# Side-chain changes in a nanobody against terminase

Target, terminase: MSQPSSPDYTPREYFRSYHARDKRWACIVAHRRAGKTVATVFDLLTCALGTKKANARYAYIAPYYSQAKAVAWDYLKRFSAPVAAKVIESELSVELFNGSRVRLFGADNPDALRGIYLDGVVLDEYGDQRPTVWGEIIRPLLTDRKGWATFIGTP

Starting nanobody (both chains numbered sequentially): QVQLQESGGGLVQAGGSLRLSCAASGRTDSIEAMAWFRQTPGKEREFVAAINFRVGIILYADSVKGRLTISRGNAKNTVSLQMNVLKPDDTAVYYCAASRYEGDELEYYWGQGTQVTVSS

The structures and outcomes described here were predicted by computation, and none was verified by measurement.

## Round 1: Ala50 to Leu

Changing the binder's Ala50 to Leu lowered predicted affinity relative to the starting design, which remained the parent, the best design so far. In CDR2, alanine had rested against the target's Pro82, whereas leucine could not be placed reliably. The space beside the proline ring probably suited little more than a methyl group.

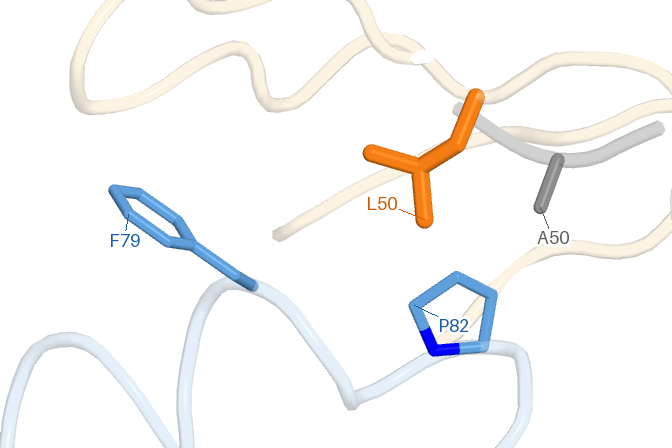
Ala50 to Leu near target Phe79 and Pro82, with the old side chain gray, the new one orange and target residues blue. In every panel, a dashed line is a polar contact in that particular model; the discussion ignores those that don't recur across predictions.

## Round 2: Leu59 to Phe

With Leu59 changed to Phe in CDR2, predicted binding went down. Leucine had lain against the target's helical residues Phe42 and Leu49, and the position of its replacement was uncertain. Phenylalanine is also hydrophobic, so its larger, rigid ring may have been the difficulty.

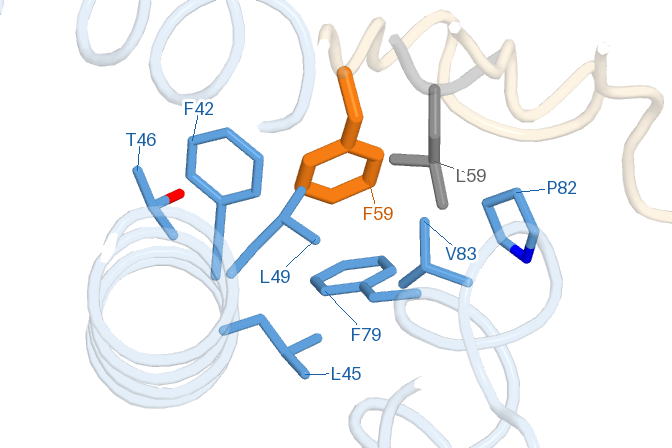
Leu59 to Phe among target residues including Phe42, Leu49 and Val83.

## Round 3: Leu59 to Arg

Judged against the parent, Leu59 to Arg diminished modelled binding. No dependable arrangement replaced leucine's contacts with target Phe42 and Leu49. A charge is costly to bury among such residues, and the two substitutions together suggested a preference for a nonpolar side chain of moderate size.

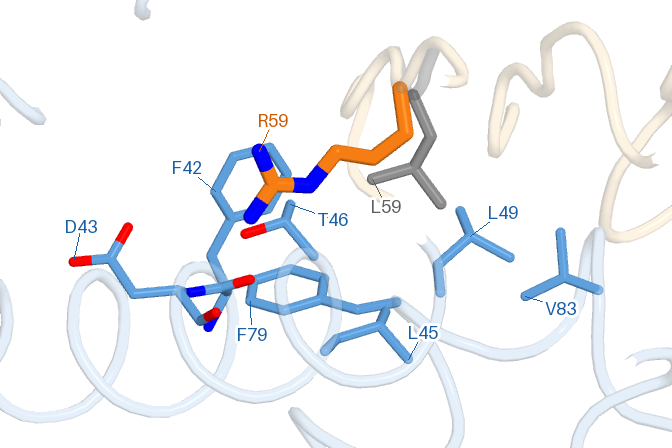
Leu59 to Arg, laid onto the parent's pose, near target Phe42, Asp43 and Leu49.

## Round 4: Ile57 to Thr

After Ile57 was changed to Thr, the binder was predicted to bind far more tightly, and this variant became the parent. Both side chains met the target's Phe42 and Phe79 from CDR2, so the contacts alone did not explain the gain. Threonine keeps isoleucine's branching near the backbone but is smaller and more polar, which may have eased its fit beside the two rings.

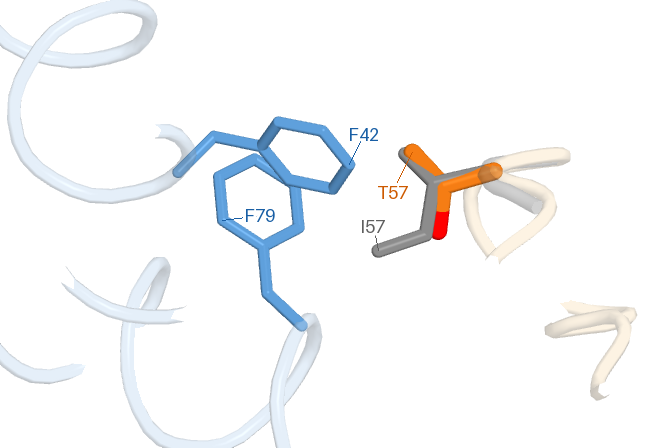
Ile57 to Thr beside target Phe42 and Phe79.

## Round 5: Tyr101 to Phe

Tyr101 to Phe, in CDR3, brought a loss of predicted affinity. Tyrosine had formed a hydrogen bond to the backbone of target Lys77, while phenylalanine, lacking the hydroxyl, simply leaned on Lys77 and Ala81. The binder's Tyr108 gained hydrogen bonds to the target backbone at Ala81 and Val83, but these apparently did not compensate.

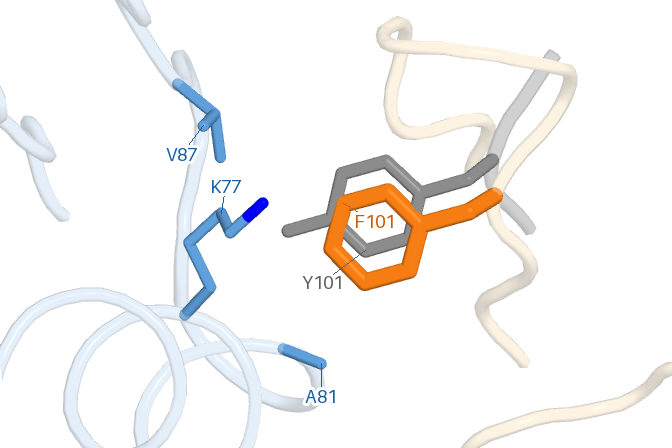
Tyr101 to Phe with target Lys77, Ala81 and Val87.

## Round 6: Tyr108 to Leu

Within the binder's CDR3, Tyr108 to Leu greatly decreased computed affinity. Tyrosine had served two purposes, lying against target Pro82 and Phe97 and hydrogen bonding to the Pro82 backbone. Leucine, whose placement was unresolved, offered neither a flat ring nor a polar group, and either absence could have mattered.

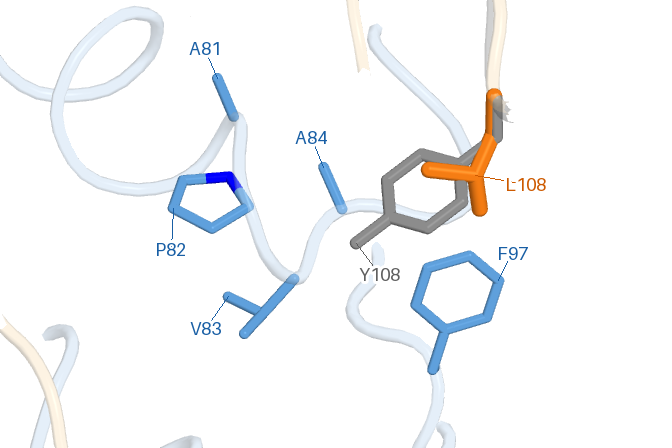
Tyr108 to Leu, superimposed on the parent's pose, near target Pro82 and Phe97.

## Round 7: Asp104 to His

Changing Asp104 to His in CDR3 gave a predicted affinity that roughly matched the parent's, and the change was not kept. Aspartate had sat against the target's like-charged Glu89. Histidine preserved the contact and added a hydrogen bond, while binder Leu59 reached target Val83 and binder Tyr108 bonded to the Val83 backbone. Why these attractive contacts yielded no gain was unclear.

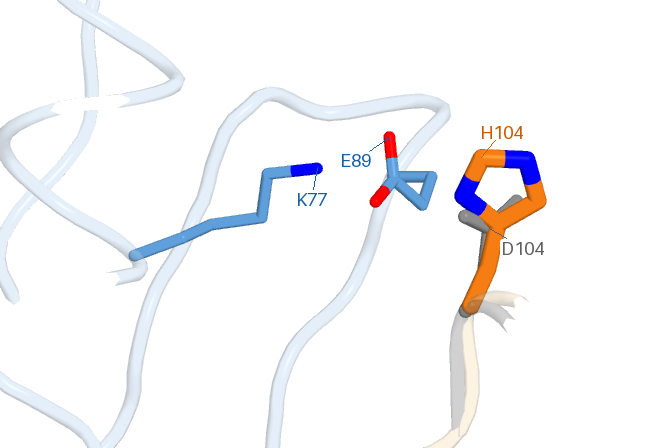
Asp104 to His with target Lys77 and Glu89.

## Round 8: Tyr101 to Glu

With Tyr101 changed to Glu, modelled binding fell sharply. Tyrosine's hydrogen bond to the backbone of target Lys77 gave way to an uncertain arrangement. Neither charged glutamate nor phenylalanine can donate a side-chain hydrogen bond, and glutamate also gives up the ring, which may explain its larger penalty.

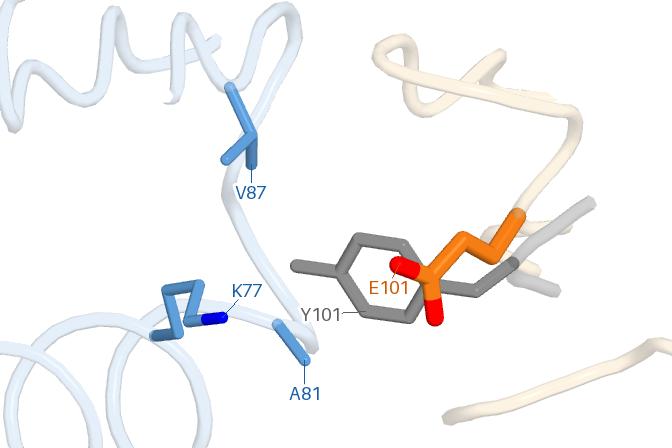
Tyr101 to Glu near target Lys77, Ala81 and Val87.

## Round 9: Ser99 to Asp

Compared with the parent, Ser99 to Asp conferred much weaker predicted binding. This CDR3 serine had hydrogen bonded to the backbone of target Ala81, but aspartate had no well-defined placement. Exchanging a small hydroxyl for a carboxylate probably removed a donor and brought negative charge close to backbone oxygens.

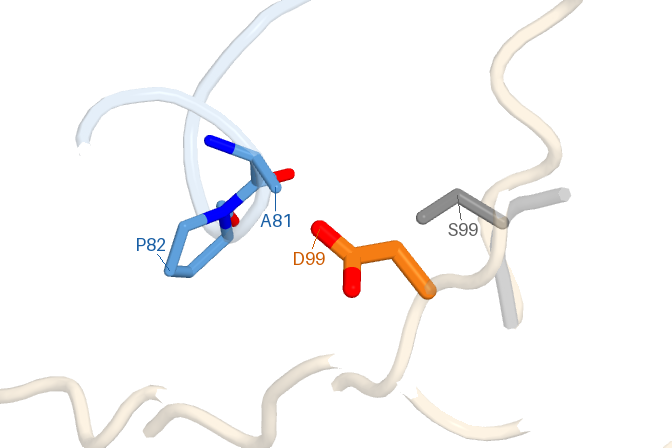
Ser99 to Asp beside target Ala81 and Pro82.

## Round 10: Leu106 to Tyr

After Leu106 was changed to Tyr in CDR3, the binder was expected to bind far more loosely. Leucine had nestled against target Ala84 and Val87, and the variant's contacts could not be trusted. The long phenolic side chain was plausibly too bulky for this small nonpolar patch.

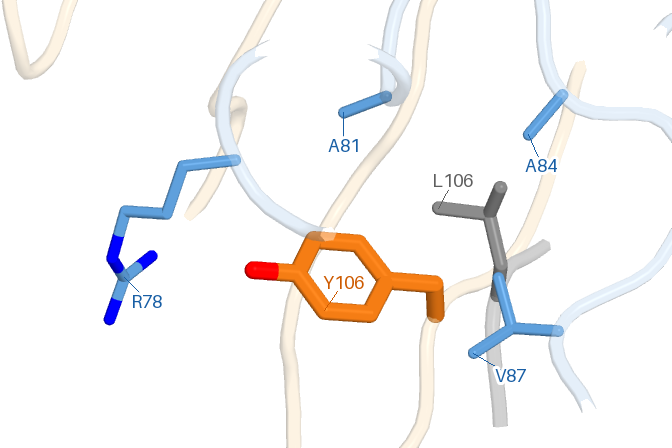
Leu106 to Tyr, laid onto the parent's pose, with target Arg78, Ala81, Ala84 and Val87.

## Round 11: Tyr108 to His

Tyr108 to His produced a large gain in predicted affinity and joined Thr57 in the new parent. Histidine stayed against target Phe97 but left Pro82, and the backbone hydrogen bond moved from Pro82 to Ala84. The binder's Leu59 also gained contact with target Val83, although that contact had appeared without net benefit in round 7.

Set beside the leucine result, this suggested that position 108 needed a ring able to hydrogen bond, and that the smaller imidazole suited the target's loop better than the phenol did.

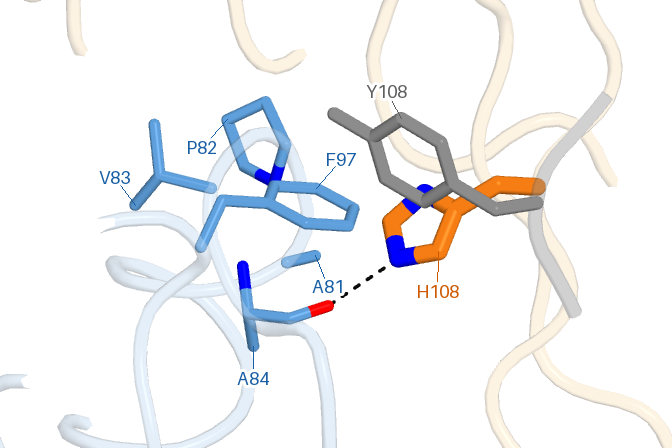
Tyr108 to His with target Ala81 through Ala84 and Phe97.

## Round 12: Arg54 to Asp

Within CDR2, Arg54 to Asp did not appreciably alter computed affinity, so the parent stood. Arginine had pressed against the target's like-charged Arg78. Aspartate formed a salt bridge with it instead, and binder Tyr101 gained packing against target Lys77. The attraction may have been offset by the lost arginine packing and the cost of stripping water from the charges.

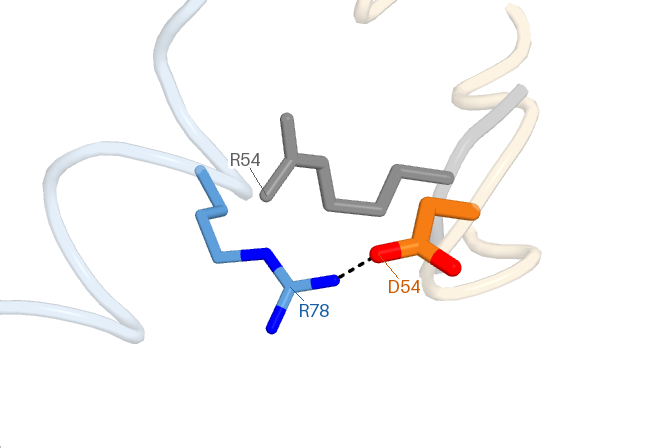
Arg54 to Asp beside target Arg78.

## Round 13: Ile58 to Leu

Changing Ile58 to Leu in CDR2 left predicted affinity about level with the parent's, and isoleucine was retained. Either residue only grazed target Phe42. Unlike its neighbours at 57 and 59, this side chain seemed too peripheral for a change in branching to matter.

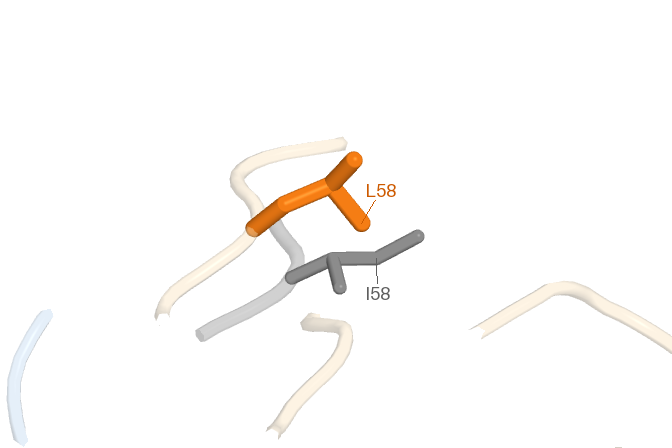
Ile58 to Leu, with no target residue near enough to be drawn.

## Round 14: Glu32 to Asp

With Glu32 changed to Asp in CDR1, modelled binding held about steady, and the change was not carried forward. Glutamate had formed a salt bridge with target Arg78 and touched Ala81, whereas the shorter aspartate made no lasting contact. Binder Tyr101 gained packing against target Lys77, and binder Leu59 lost touch with target Val83. As in round 12, an ion pair with Arg78 appeared to be worth little on balance.

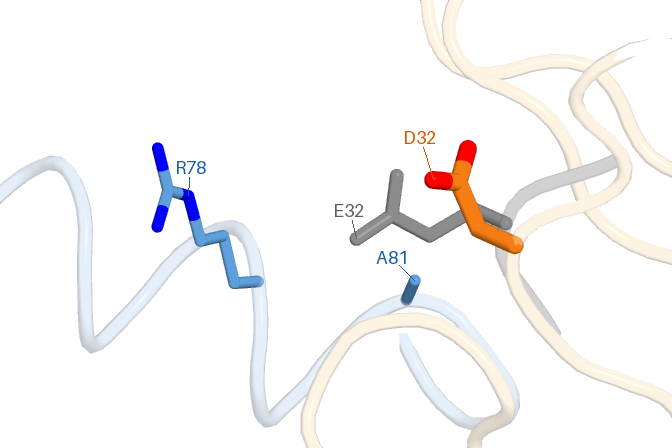
Glu32 to Asp with target Arg78 and Ala81.

## Round 15: Ala33 to Gly

Judged against the parent, Ala33 to Gly in CDR1 greatly diminished predicted binding. Alanine's methyl group had sat against target Pro82, which glycine scarcely reached, and binder Arg54 lost its packing against target Arg78. Removing the methyl probably left a gap and may also have made the loop more flexible.

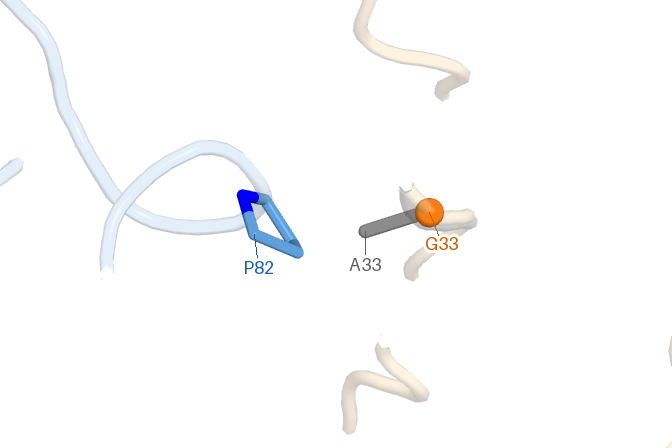
Ala33 to Gly beside target Pro82, with the parent laid onto the variant's pose.

## Round 16: Asp104 to Asn

After Asp104 was changed to Asn, the binder was predicted to bind much as before, and aspartate stayed. The neutral amide kept the contact with target Glu89 while removing the like-charge pairing. Since histidine had also made no difference, the repulsion was probably mild, perhaps screened by water.

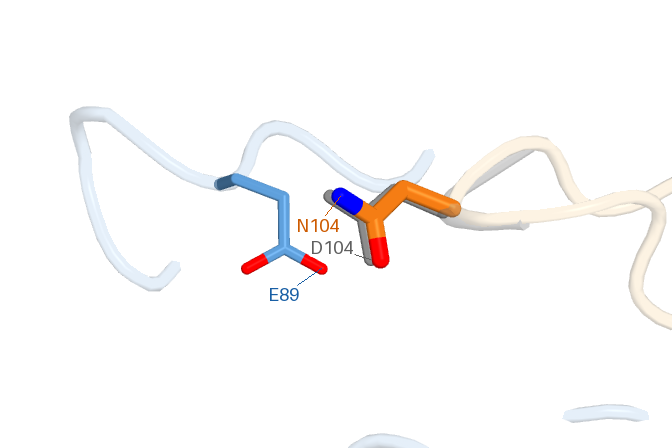
Asp104 to Asn beside target Glu89.

## Round 17: Thr57 to Leu

Thr57 to Leu led to a loss of predicted affinity. Leucine met the same target residues, Phe42 and Phe79, but binder Leu59 lost contact with target Val83. Both leucine and isoleucine had now fared worse than threonine, suggesting that extra hydrocarbon here hindered the seating of CDR2.

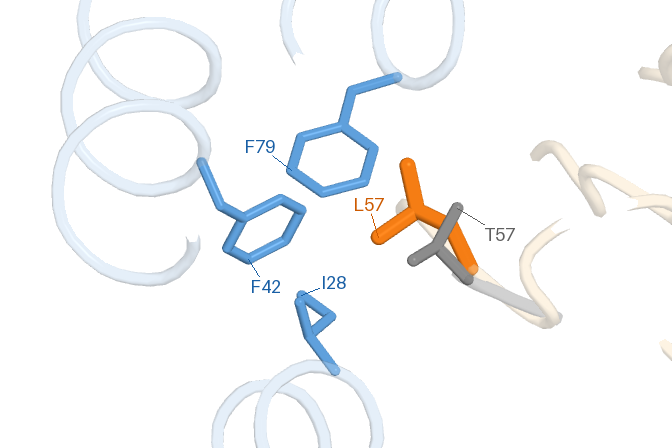
Thr57 to Leu near target Ile28, Phe42 and Phe79, with the parent laid onto the variant's pose.

## Round 18: Leu106 to Ile

Within CDR3, Leu106 to Ile left computed affinity essentially unaltered and was not adopted. Both isomers touched target Ala81, Ala84 and Val87. Binder Tyr101 gained contacts with target Arg78 and Val87, while binder Ser99 lost its hydrogen bond to the Ala81 backbone. These shifts may have cancelled, and the patch seemed to tolerate different branching better than the bulk of tyrosine.

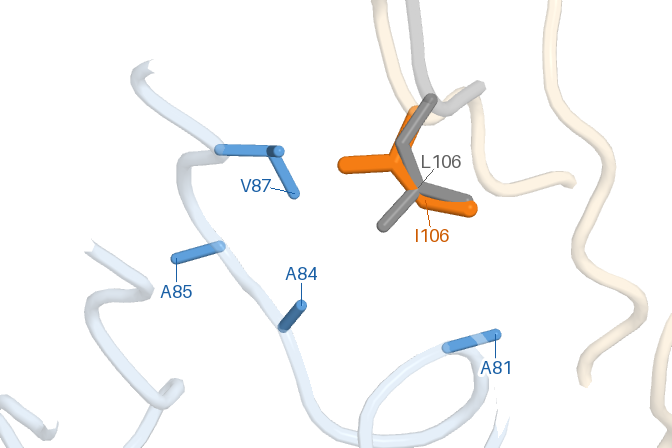
Leu106 to Ile with target Ala81, Ala84, Ala85 and Val87.

## The resulting design and the target's preferences

The best design overall carried Ile57 to Thr and Tyr108 to His. It was predicted to bind far better than the starting nanobody, through a confidently modelled interface.

Final sequence: QVQLQESGGGLVQAGGSLRLSCAASGRTDSIEAMAWFRQTPGKEREFVAAINFRVGTILYADSVKGRLTISRGNAKNTVSLQMNVLKPDDTAVYYCAASRYEGDELEHYWGQGTQVTVSS

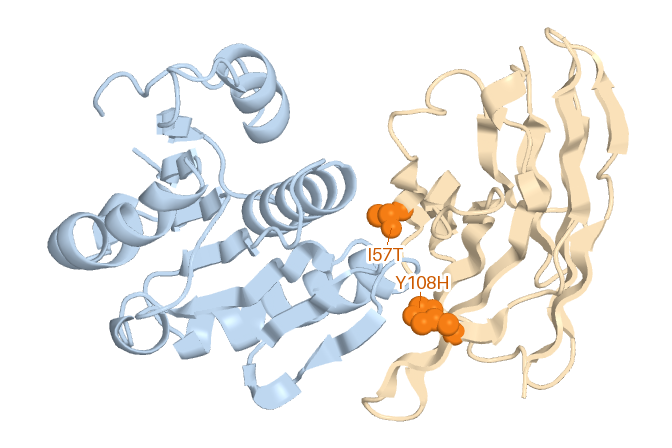
The final complex, with the target pale blue, the binder pale orange and the side chains from Ile57 to Thr and Tyr108 to His as orange spheres.

The predictions favored a close fit around the target's Ala81 to Ala84 segment. Against Pro82, alanine was preferred to glycine at binder position 33 and to leucine at 50. The target's backbone was best met by neutral hydrogen-bonding side chains: a small hydroxyl at binder position 99, tyrosine at 101 and a compact polar ring at 108.

On the nonpolar surfaces, the predictions favored threonine at binder position 57, leucine at 59 and leucine or isoleucine at 106. The binder's Phe37, Phe47, Val55 and Trp110 added hydrophobic contacts, and its Asn52 bonded to the backbone of target Arg78, although none of these was varied.

The changes to avoid, by these predictions, were added bulk at binder positions 50, 57, 59 and 106, charge at 59, 99 and 101, and loss of the methyl at 33, the hydroxyl at 101 or the polar ring at 108. Adjusting charges opposite the target's Arg78 and Glu89 made little computed difference, so side-chain size and hydrogen bonding to the backbone appeared to matter more.